# Mutating a minibinder against a PDZ domain

The target was a PDZ domain-containing protein from Pancrustacea: MLTKYPEAQGPDRRRYLGITMLTLTPSIMQELQSRGNMTNRFPPDLTHGILVWKIVVGSPAYQAGLQPGDIITHINNHDINSSRDVYKFLEGRGELSMTVVRNGQRYFVSVVPEE

The starting design was a helical minibinder of 70 residues: SYREMFEEVLKLVEAEDFDDARDLLAQLIFRMGDDSIDIEEFEAFLFGNPDPEAKKRVFKKFLEKVKEKL

Predicted structure:
Amino acid sequence: MLTKYPEAQGPDRRRYLGITMLTLTPSIMQELQSRGNMTNRFPPDLTHGILVWKIVVGSPAYQAGLQPGDIITHINNHDINSSRDVYKFLEGRGELSMTVVRNGQRYFVSVVPEE
Amino acid sequence: SYREMFEEVLKLVEAEDFDDARDLLAQLIFRMGDDSIDIEEFEAFLFGNPDPEAKKRVFKKFLEKVKEKL
Repeated sequence: MLTKYPEAQGPDRRRYLGITMLTLTPSIMQELQSRGNMTNRFPPDLTHGILVWKIVVGSPAYQAGLQPGDIITHINNHDINSSRDVYKFLEGRGELSMTVVRNGQRYFVSVVPEE
Repeated sequence: SYREMFEEVLKLVEAEDFDDARDLLAQLIFRMGDDSIDIEEFEAFLFGNPDPEAKKRVFKKFLEKVKEKL
């Protein structure tokens, strides 16, 4: 559970979203495809993204409508290739406009991370 | 192997590459399939604390829990 640290400064001043992220590497995608539980939900041109592995109920991500199994591919029109890319946006301000793949379809989700 | 991934996470922690260390650790726990390892509590402390030495200590404590399950 995320706690607030009001004296936090520098690059670790990171807003809270409420998801557990898993970077989609080629090997992780291959493993998910071989398991059969999520592979029929990937569009054929998916090459990168962040799998939403878990969501904290009541979090900003939960309230914005993100779900376990969602794949975040873009934030504010920038490609998301790893958790590090997401962390950069959490260190900023303002709303995040996410492109999300769910059940093979693309959706747009707006979330305001908690300061 | 899981042990090789674990050692790489430790290497990243020592280098203070905590975001990369966390990312690789999540991959390891996912592949292990062990639902008893709760990364969310660890993440809340890790990314709410700016002190690199505190981050190393907490990361290493958490890694000892993971090591017991390898």

Helix 2 supplied most of the binder's contacts. At one end, its Asp19 and Asp20 formed salt bridges with target Arg14 and Arg84, while at the other, its Ile29 and Phe30 lay against target Trp53. Helices 3 and 4 reached toward the target's N-terminal region.

All structures here were computed, and every verdict on binding is a prediction drawn from a modeled interface, not a measurement. Each variant was made from the best design so far, called the reference, and compared with it.

1. Asp23→Met replaced a helix 2 residue that hydrogen-bonded to target Thr23 and Ser83. The mutation was predicted to make the binder far inferior to the reference. No reliable pose emerged, plausibly because methionine cannot stand in for a carboxylate between two hydroxyl-bearing residues.

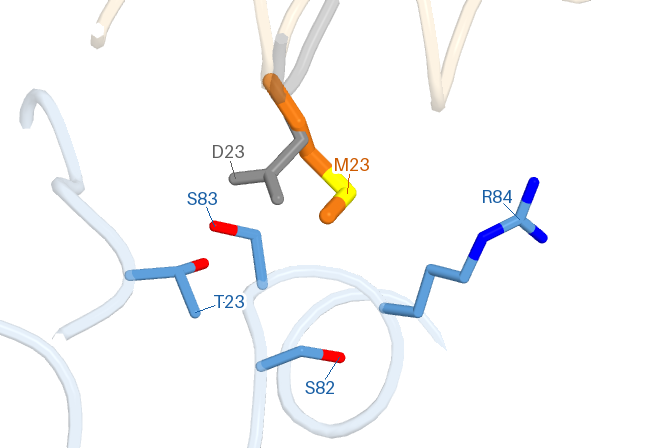
Asp23→Met near target Thr23 and Ser83, with the old side chain gray, the new one orange and target residues blue. These views use one predicted model apiece and draw its polar contacts as dashes; the text follows the consensus of the predictions, so the two can differ.

2. Arg22→Tyr and Asp23→Glu in helix 2 came with Ala44→Arg and Gly48→Glu in helix 3. Arg22 had bonded to the backbone of target Met21, and Ala44 had touched target Met1. The predicted call was little change in binding. Tyr22 lost the backbone bond, Glu23 kept aspartate's partners, and Arg44 reached target Tyr16 and Glu114. Gains and losses may have canceled.

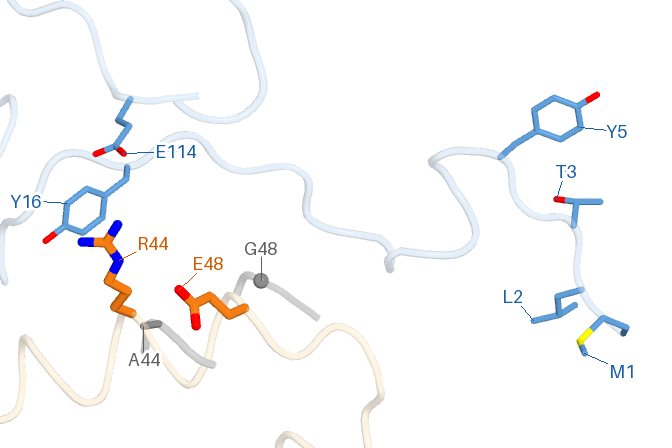
Ala44→Arg and Gly48→Glu with target Met1, Tyr16 and Glu114.

3. Asp20→Ser removed the helix 2 charge paired with target Arg84. Modeled engagement was comparable to the reference. Serine only grazed that arginine, suggesting the salt bridge was dispensable.

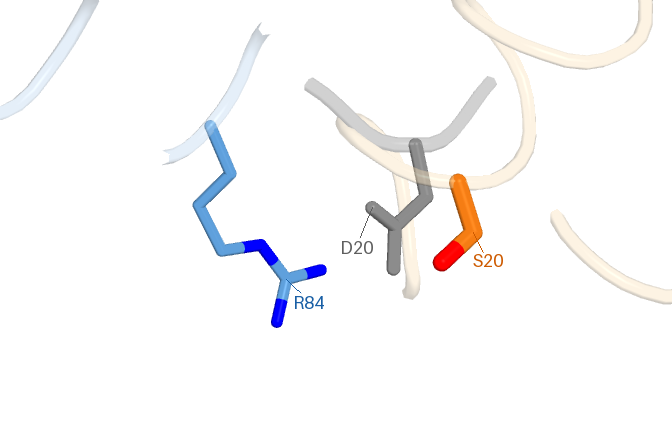
Asp20→Ser beside target Arg84.

4. Phe30→Leu was paired with Pro50→Thr in a loop. Phe30 had nestled among target Leu22, Ile28, Leu32, Arg35 and Trp53. When binding was computed, the pair hurt it. Leucine kept most of those neighbors and Thr50 met target Asp12. The smaller leucine may have filled the hydrophobic patch less well, though neither mutation was isolated.

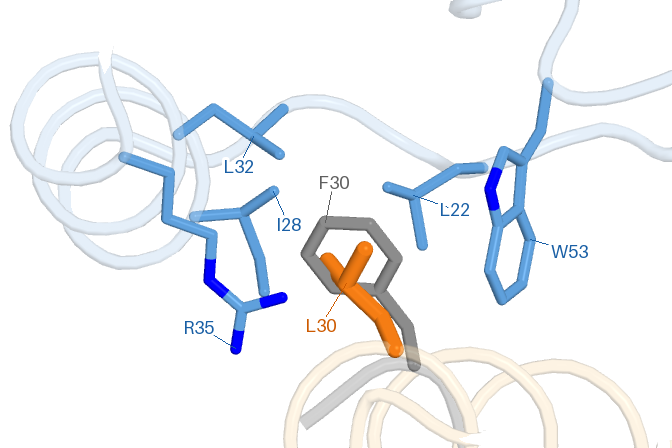
Phe30→Leu among target Leu22, Ile28, Leu32, Arg35 and Trp53.

5. Phe30→Ile changed the same position, while Ala44→Ile replaced the contact with target Met1. For predicted binding, this was harmful. Ile30 no longer reached target Ile28 or Leu32, Ile29 lost target Trp53, and Ile44 found no stable partner. Thinner hydrophobic packing was a likely cause.

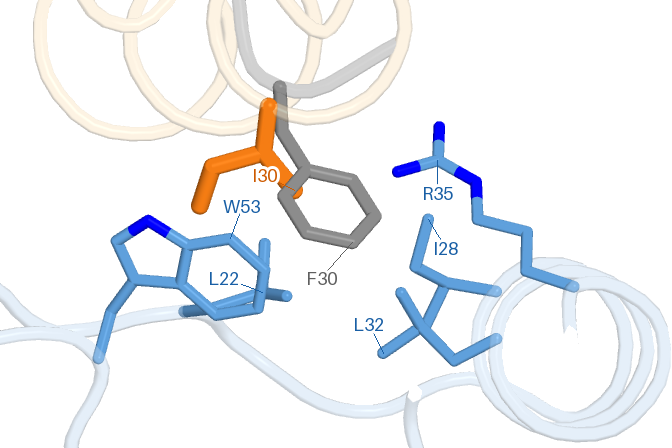
Phe30→Ile among target Leu22, Ile28, Leu32 and Trp53.

6. Phe42→Leu altered a helix 3 residue with no lasting target contact. The variant was predicted to be superior and became the reference. Leu42 also stayed off the target, while Phe47 gained target Tyr16 and Arg31 lost its bond to target Ser27. These contacts offer no clear explanation, so the effect may have been indirect.

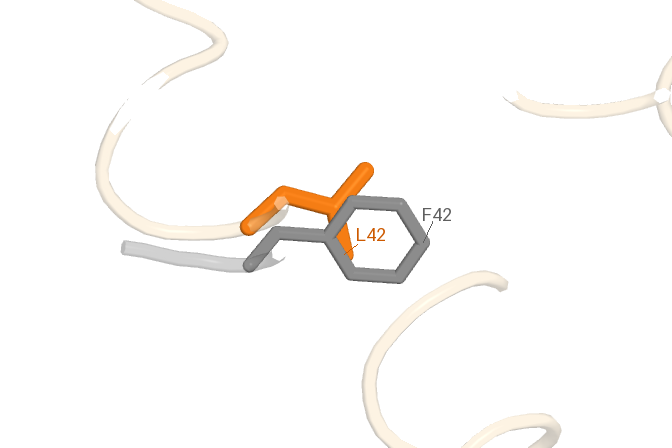
Phe42→Leu, with no target residue near enough to draw.

7. Asp23→Glu and Arg31→Phe changed helix 2, where aspartate bonded to target Thr23 and Ser83 and arginine leaned on target Ile28. The prediction was enhanced binding, and both were kept. Glu23 added a bond to the backbone of target Thr23, and Phe31 spread across target Ser27, Ile28 and Glu31. The longer acid, the broad ring or both could have helped.

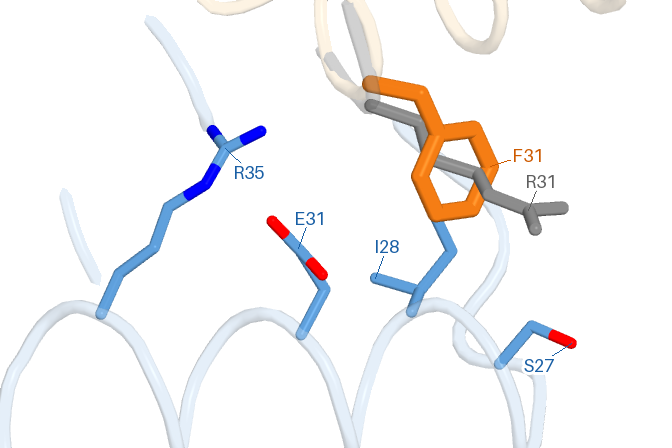
Arg31→Phe with target Ser27, Ile28, Glu31 and Arg35.

8. Gly33→Gln, Ala44→Arg and Pro50→Arg enlarged residues that scarcely met the target, two of them in loops. Computed engagement matched the reference, which stayed in place. Gln33 hydrogen-bonded to target Glu31 and Arg44 to target Tyr16, while Arg50 found no steady partner. Such bonds may gain little over bonds to water.

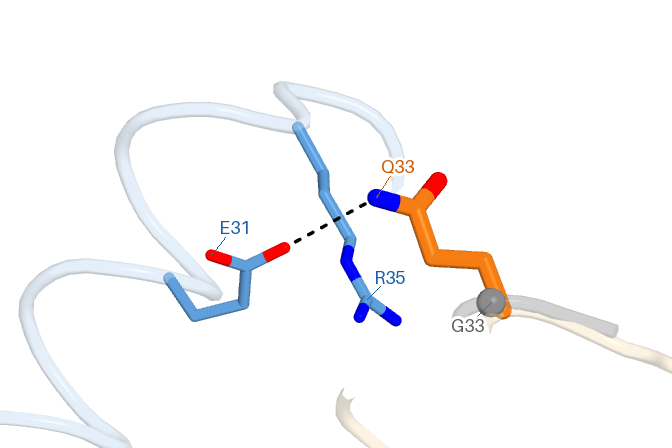
Gly33→Gln near target Glu31 and Arg35.

9. Glu23→Val, Ala26→Leu, Ile39→Leu and Phe47→Tyr spanned helices 2 and 3. Glu23 had held target Thr23 and Ser83, Ile39 had touched target Thr20, and Phe47 had rested on target Arg14. In the model, the set hurt binding badly. Leu26, Leu39 and Tyr47 all found packing, but position 23's hydrogen bonds vanished, as did Arg22's bond to target Met21. Those polar losses probably dominated.

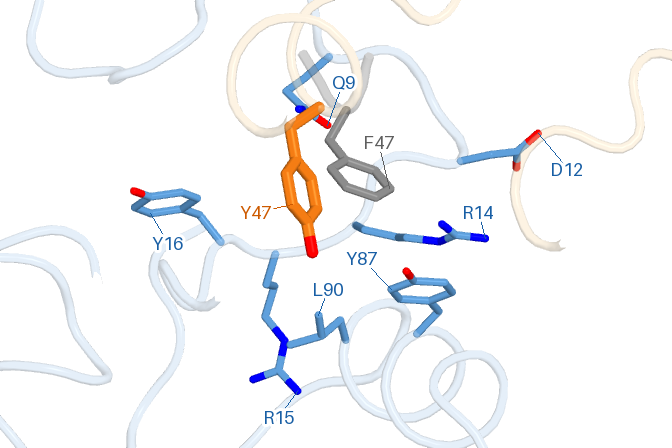
Phe47→Tyr near target Arg14, Arg15 and Tyr16.

10. Glu4→Ala and Phe6→Val, off the interface in helix 1, accompanied Ile29→Leu and Pro50→Arg. Ile29 had lain on target Trp53, and Pro50 had brushed target Pro11. For predicted binding, the combination was beneficial, and it was carried forward. Leu29 kept its partner, Arg50 reached target Gln9, and Ala26 and Gln27 settled onto target Leu22. Helix 2 may have seated better, but no single mutation can be credited.

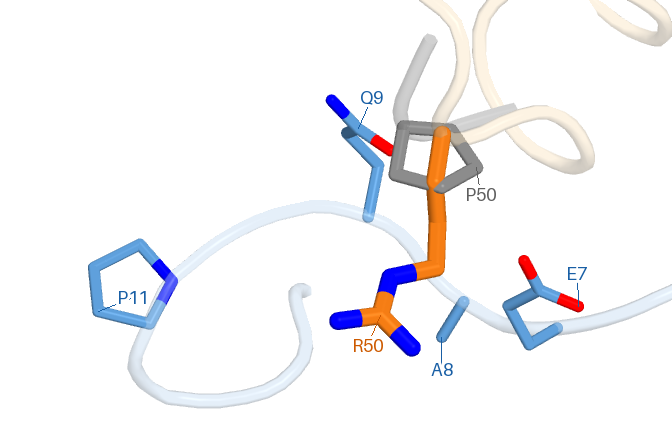
Pro50→Arg near target Gln9 and Pro11.

11. Arg22→Tyr, now alone, replaced a residue hydrogen-bonded to target Tyr87 and the backbone of target Met21. Its expected binding was far inferior to the reference. Tyrosine made neither bond, and nearby packing on target Leu22 disappeared. Arginine's reach and hydrogen-bond donors likely mattered, a loss perhaps masked by the different sequence of variant 2.

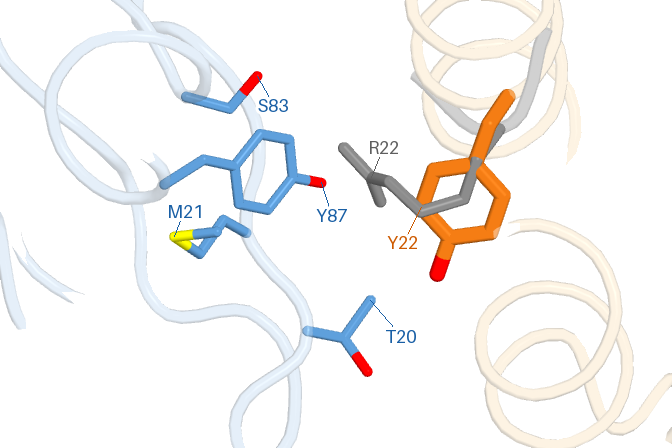
Arg22→Tyr with target Thr20, Met21 and Tyr87.

12. Ala44→Arg and Phe47→His changed helix 3, where alanine was free of the target and phenylalanine lay on target Tyr16. The predicted call was essentially no effect. Both new residues touched that tyrosine, and His47 bonded to the backbone of target Arg14. Arg50 lost target Gln9, possibly offsetting the gains.

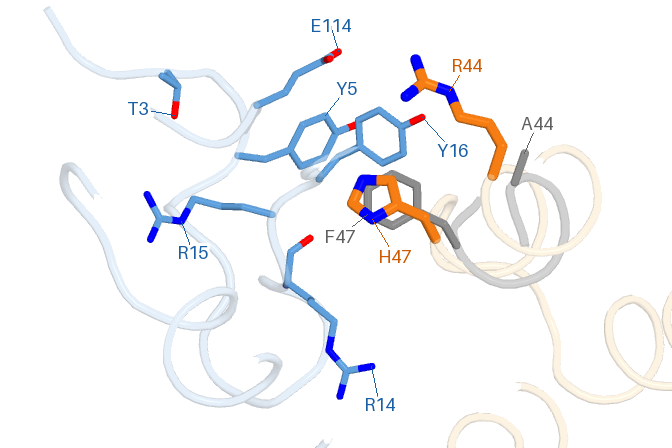
Phe47→His and Ala44→Arg with target Arg14, Arg15 and Tyr16.

13. Ala44→Arg and Gly48→Glu returned, with Lys55→Arg in helix 4. None of the old residues steadily touched the target. Evaluated in the model, the trio helped binding and was adopted. Only Arg44 made direct contact, lying against target Tyr16 and pairing with target Glu114, which Phe47 now also touched. That may have contributed, but Arg44 had also appeared in variants that only tied.

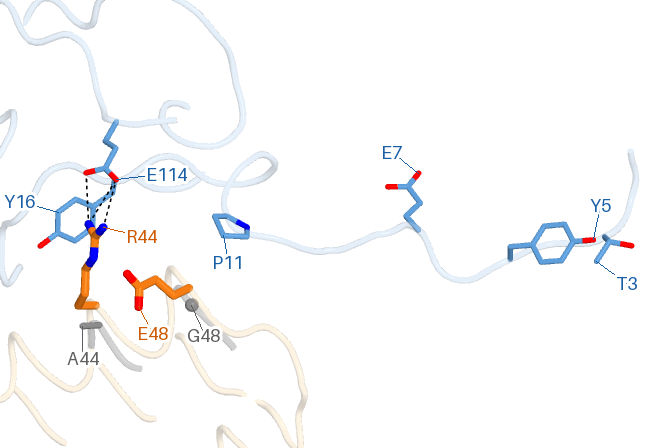
Ala44→Arg and Gly48→Glu with target Tyr5, Tyr16 and Glu114.

14. Phe47→Leu removed a ring lying against target Arg15, Tyr16, Glu114 and Glu115. Predicted engagement was comparable, so phenylalanine stayed. Leucine touched target Arg14 and Tyr16, while Arg44 lost its salt bridge. Apparently neither ring nor bridge was essential.

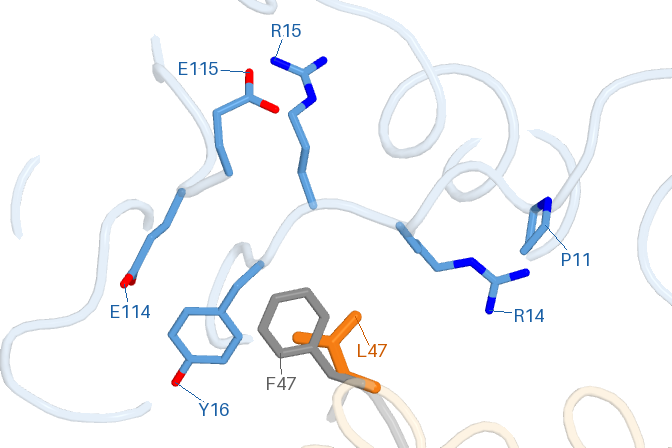
Phe47→Leu among target Arg14, Tyr16, Glu114 and Glu115.

15. Phe30→Ser put a small polar residue where the ring covered target Leu22, Ile28, Leu32, Trp53 and their neighbors. For modeled binding, it was very harmful. Serine retained only target Trp53, and adjacent Phe31 lost target Ser27 and Ile28. This single mutation suggests that the ring anchored that end of helix 2.

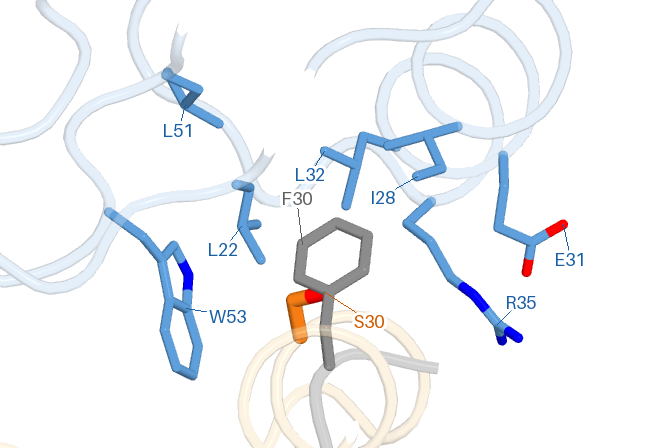
Phe30→Ser among target Leu22, Ile28, Leu32 and Trp53.

16. Asp19→Gln, Phe30→Asp and Glu43→Asp changed, respectively, a salt bridge to target Arg14, the same hydrophobic contact and a hydrogen bond to target Thr20. The variant was predicted to be far inferior. It could not be placed with confidence. A charge facing the nonpolar patch is a likely culprit, though the other mutations may share the blame.

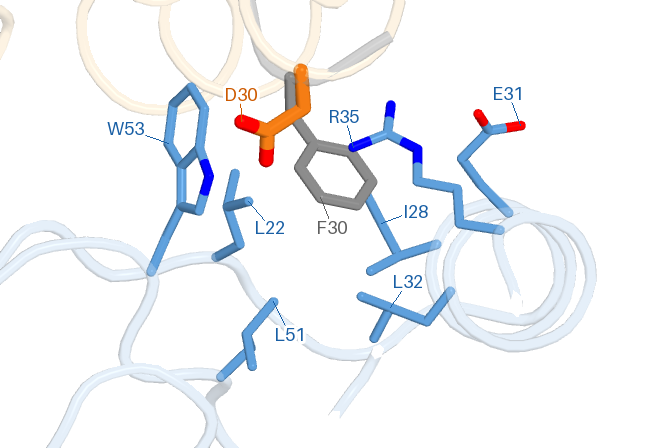
Phe30→Asp laid onto the earlier design's pose, with target Leu22, Ile28, Leu32 and Trp53.

17. Asp34→Arg in a loop joined Glu43→Leu, Phe47→Ser and Glu48→Leu in helix 3. Glu43 had bonded to target Thr20, and Phe47 had covered the area around target Tyr16. The prediction was sharply reduced binding. Leu43 still touched its threonine but could not hydrogen-bond, and Ser47 held nothing. Ile39 and Glu40 also lost contacts, suggesting helix 3 had loosened.

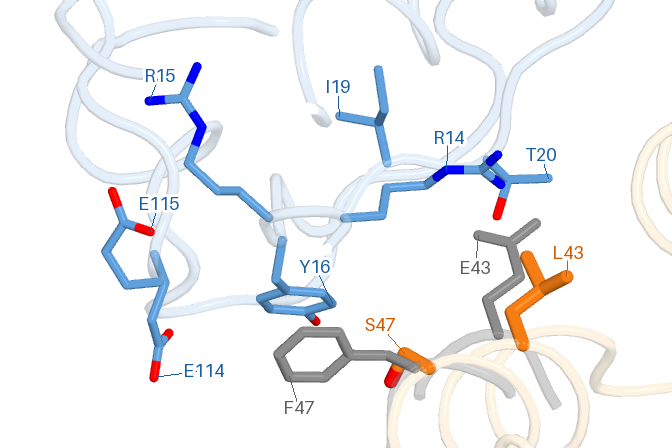
Phe47→Ser and Glu43→Leu with target Tyr16, Thr20 and Glu114.

18. Arg50→Phe replaced the loop residue resting on target Gln9. When computed, it hurt binding severely. The ring only skimmed target Tyr5, and the binder shifted, with Arg22 leaving target Met21 and approaching the like-charged target Arg14. The displacement probably cost more than the local contact did.

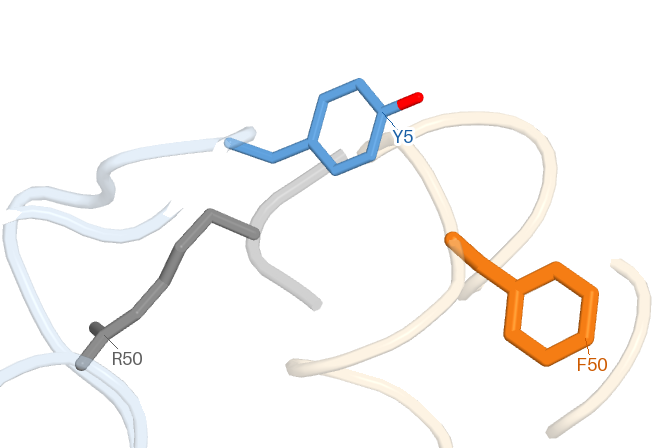
Arg50→Phe near target Tyr5, with the old binder laid onto the new pose.

19. Gly33→Gln, alone this time, changed a loop residue that grazed target Arg35. For predicted binding, it was beneficial and was kept. Glutamine lay against that arginine, and Ala26 regained target Leu22. The added packing probably helped, though it brought no net gain in the different setting of variant 8.

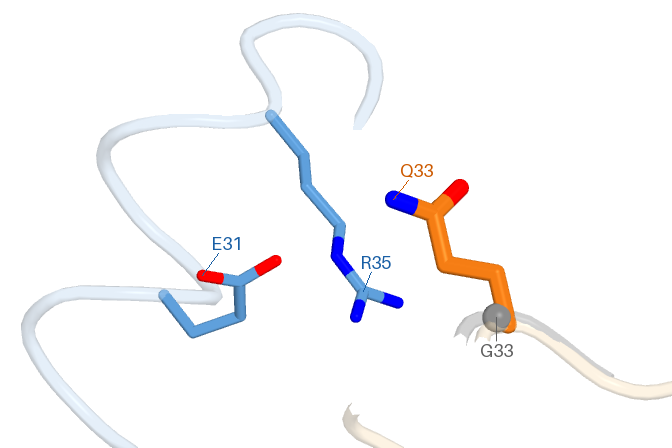
Gly33→Gln beside target Glu31 and Arg35.

Variant 19 was the best design overall, with a confidently modeled interface and far better predicted binding than the start. It carried the mutations of variants 6, 7, 10, 13 and 19: SYRAMVEEVLKLVEAEDFDDARELLAQLLFFMQDDSIDIEELERFLFENRDPEARKRVFKKFLEKVKEKL

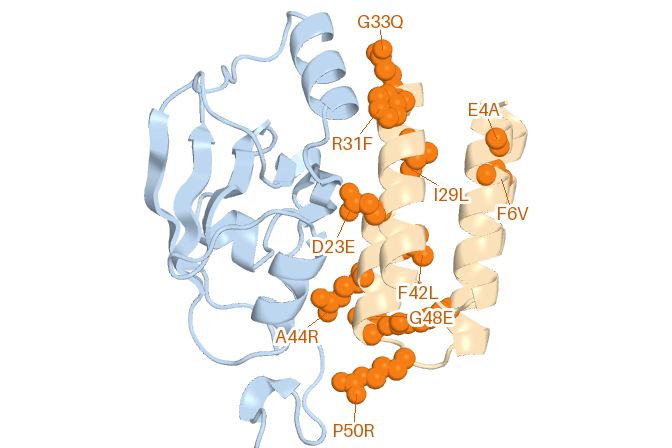
The final complex, with the target pale blue, the binder pale orange and side chains that differ from the start as orange spheres.

For this target, the predictions favor a binder whose helix 2 combines a hydrophobic anchor with a polar one. Phe30 covers the patch formed by target Leu22, Ile28, Leu32 and Trp53, flanked in the best design by Leu29, Phe31 and Gln33. Arg22 and an acid at position 23 supply hydrogen bonds to target Met21, Thr23, Ser83 and Tyr87.

Helix 3 appears more tolerant. Its Glu43 meets target Thr20, and its Arg44 and Phe47 meet target Tyr16, with leucine serving about as well at position 47. Individual salt bridges from positions 20 and 44 seem optional. The predictions argue against a smaller or polar residue at 30, a nonpolar one at 23, tyrosine at 22, phenylalanine at 50, and stripping several helix 3 contacts at once.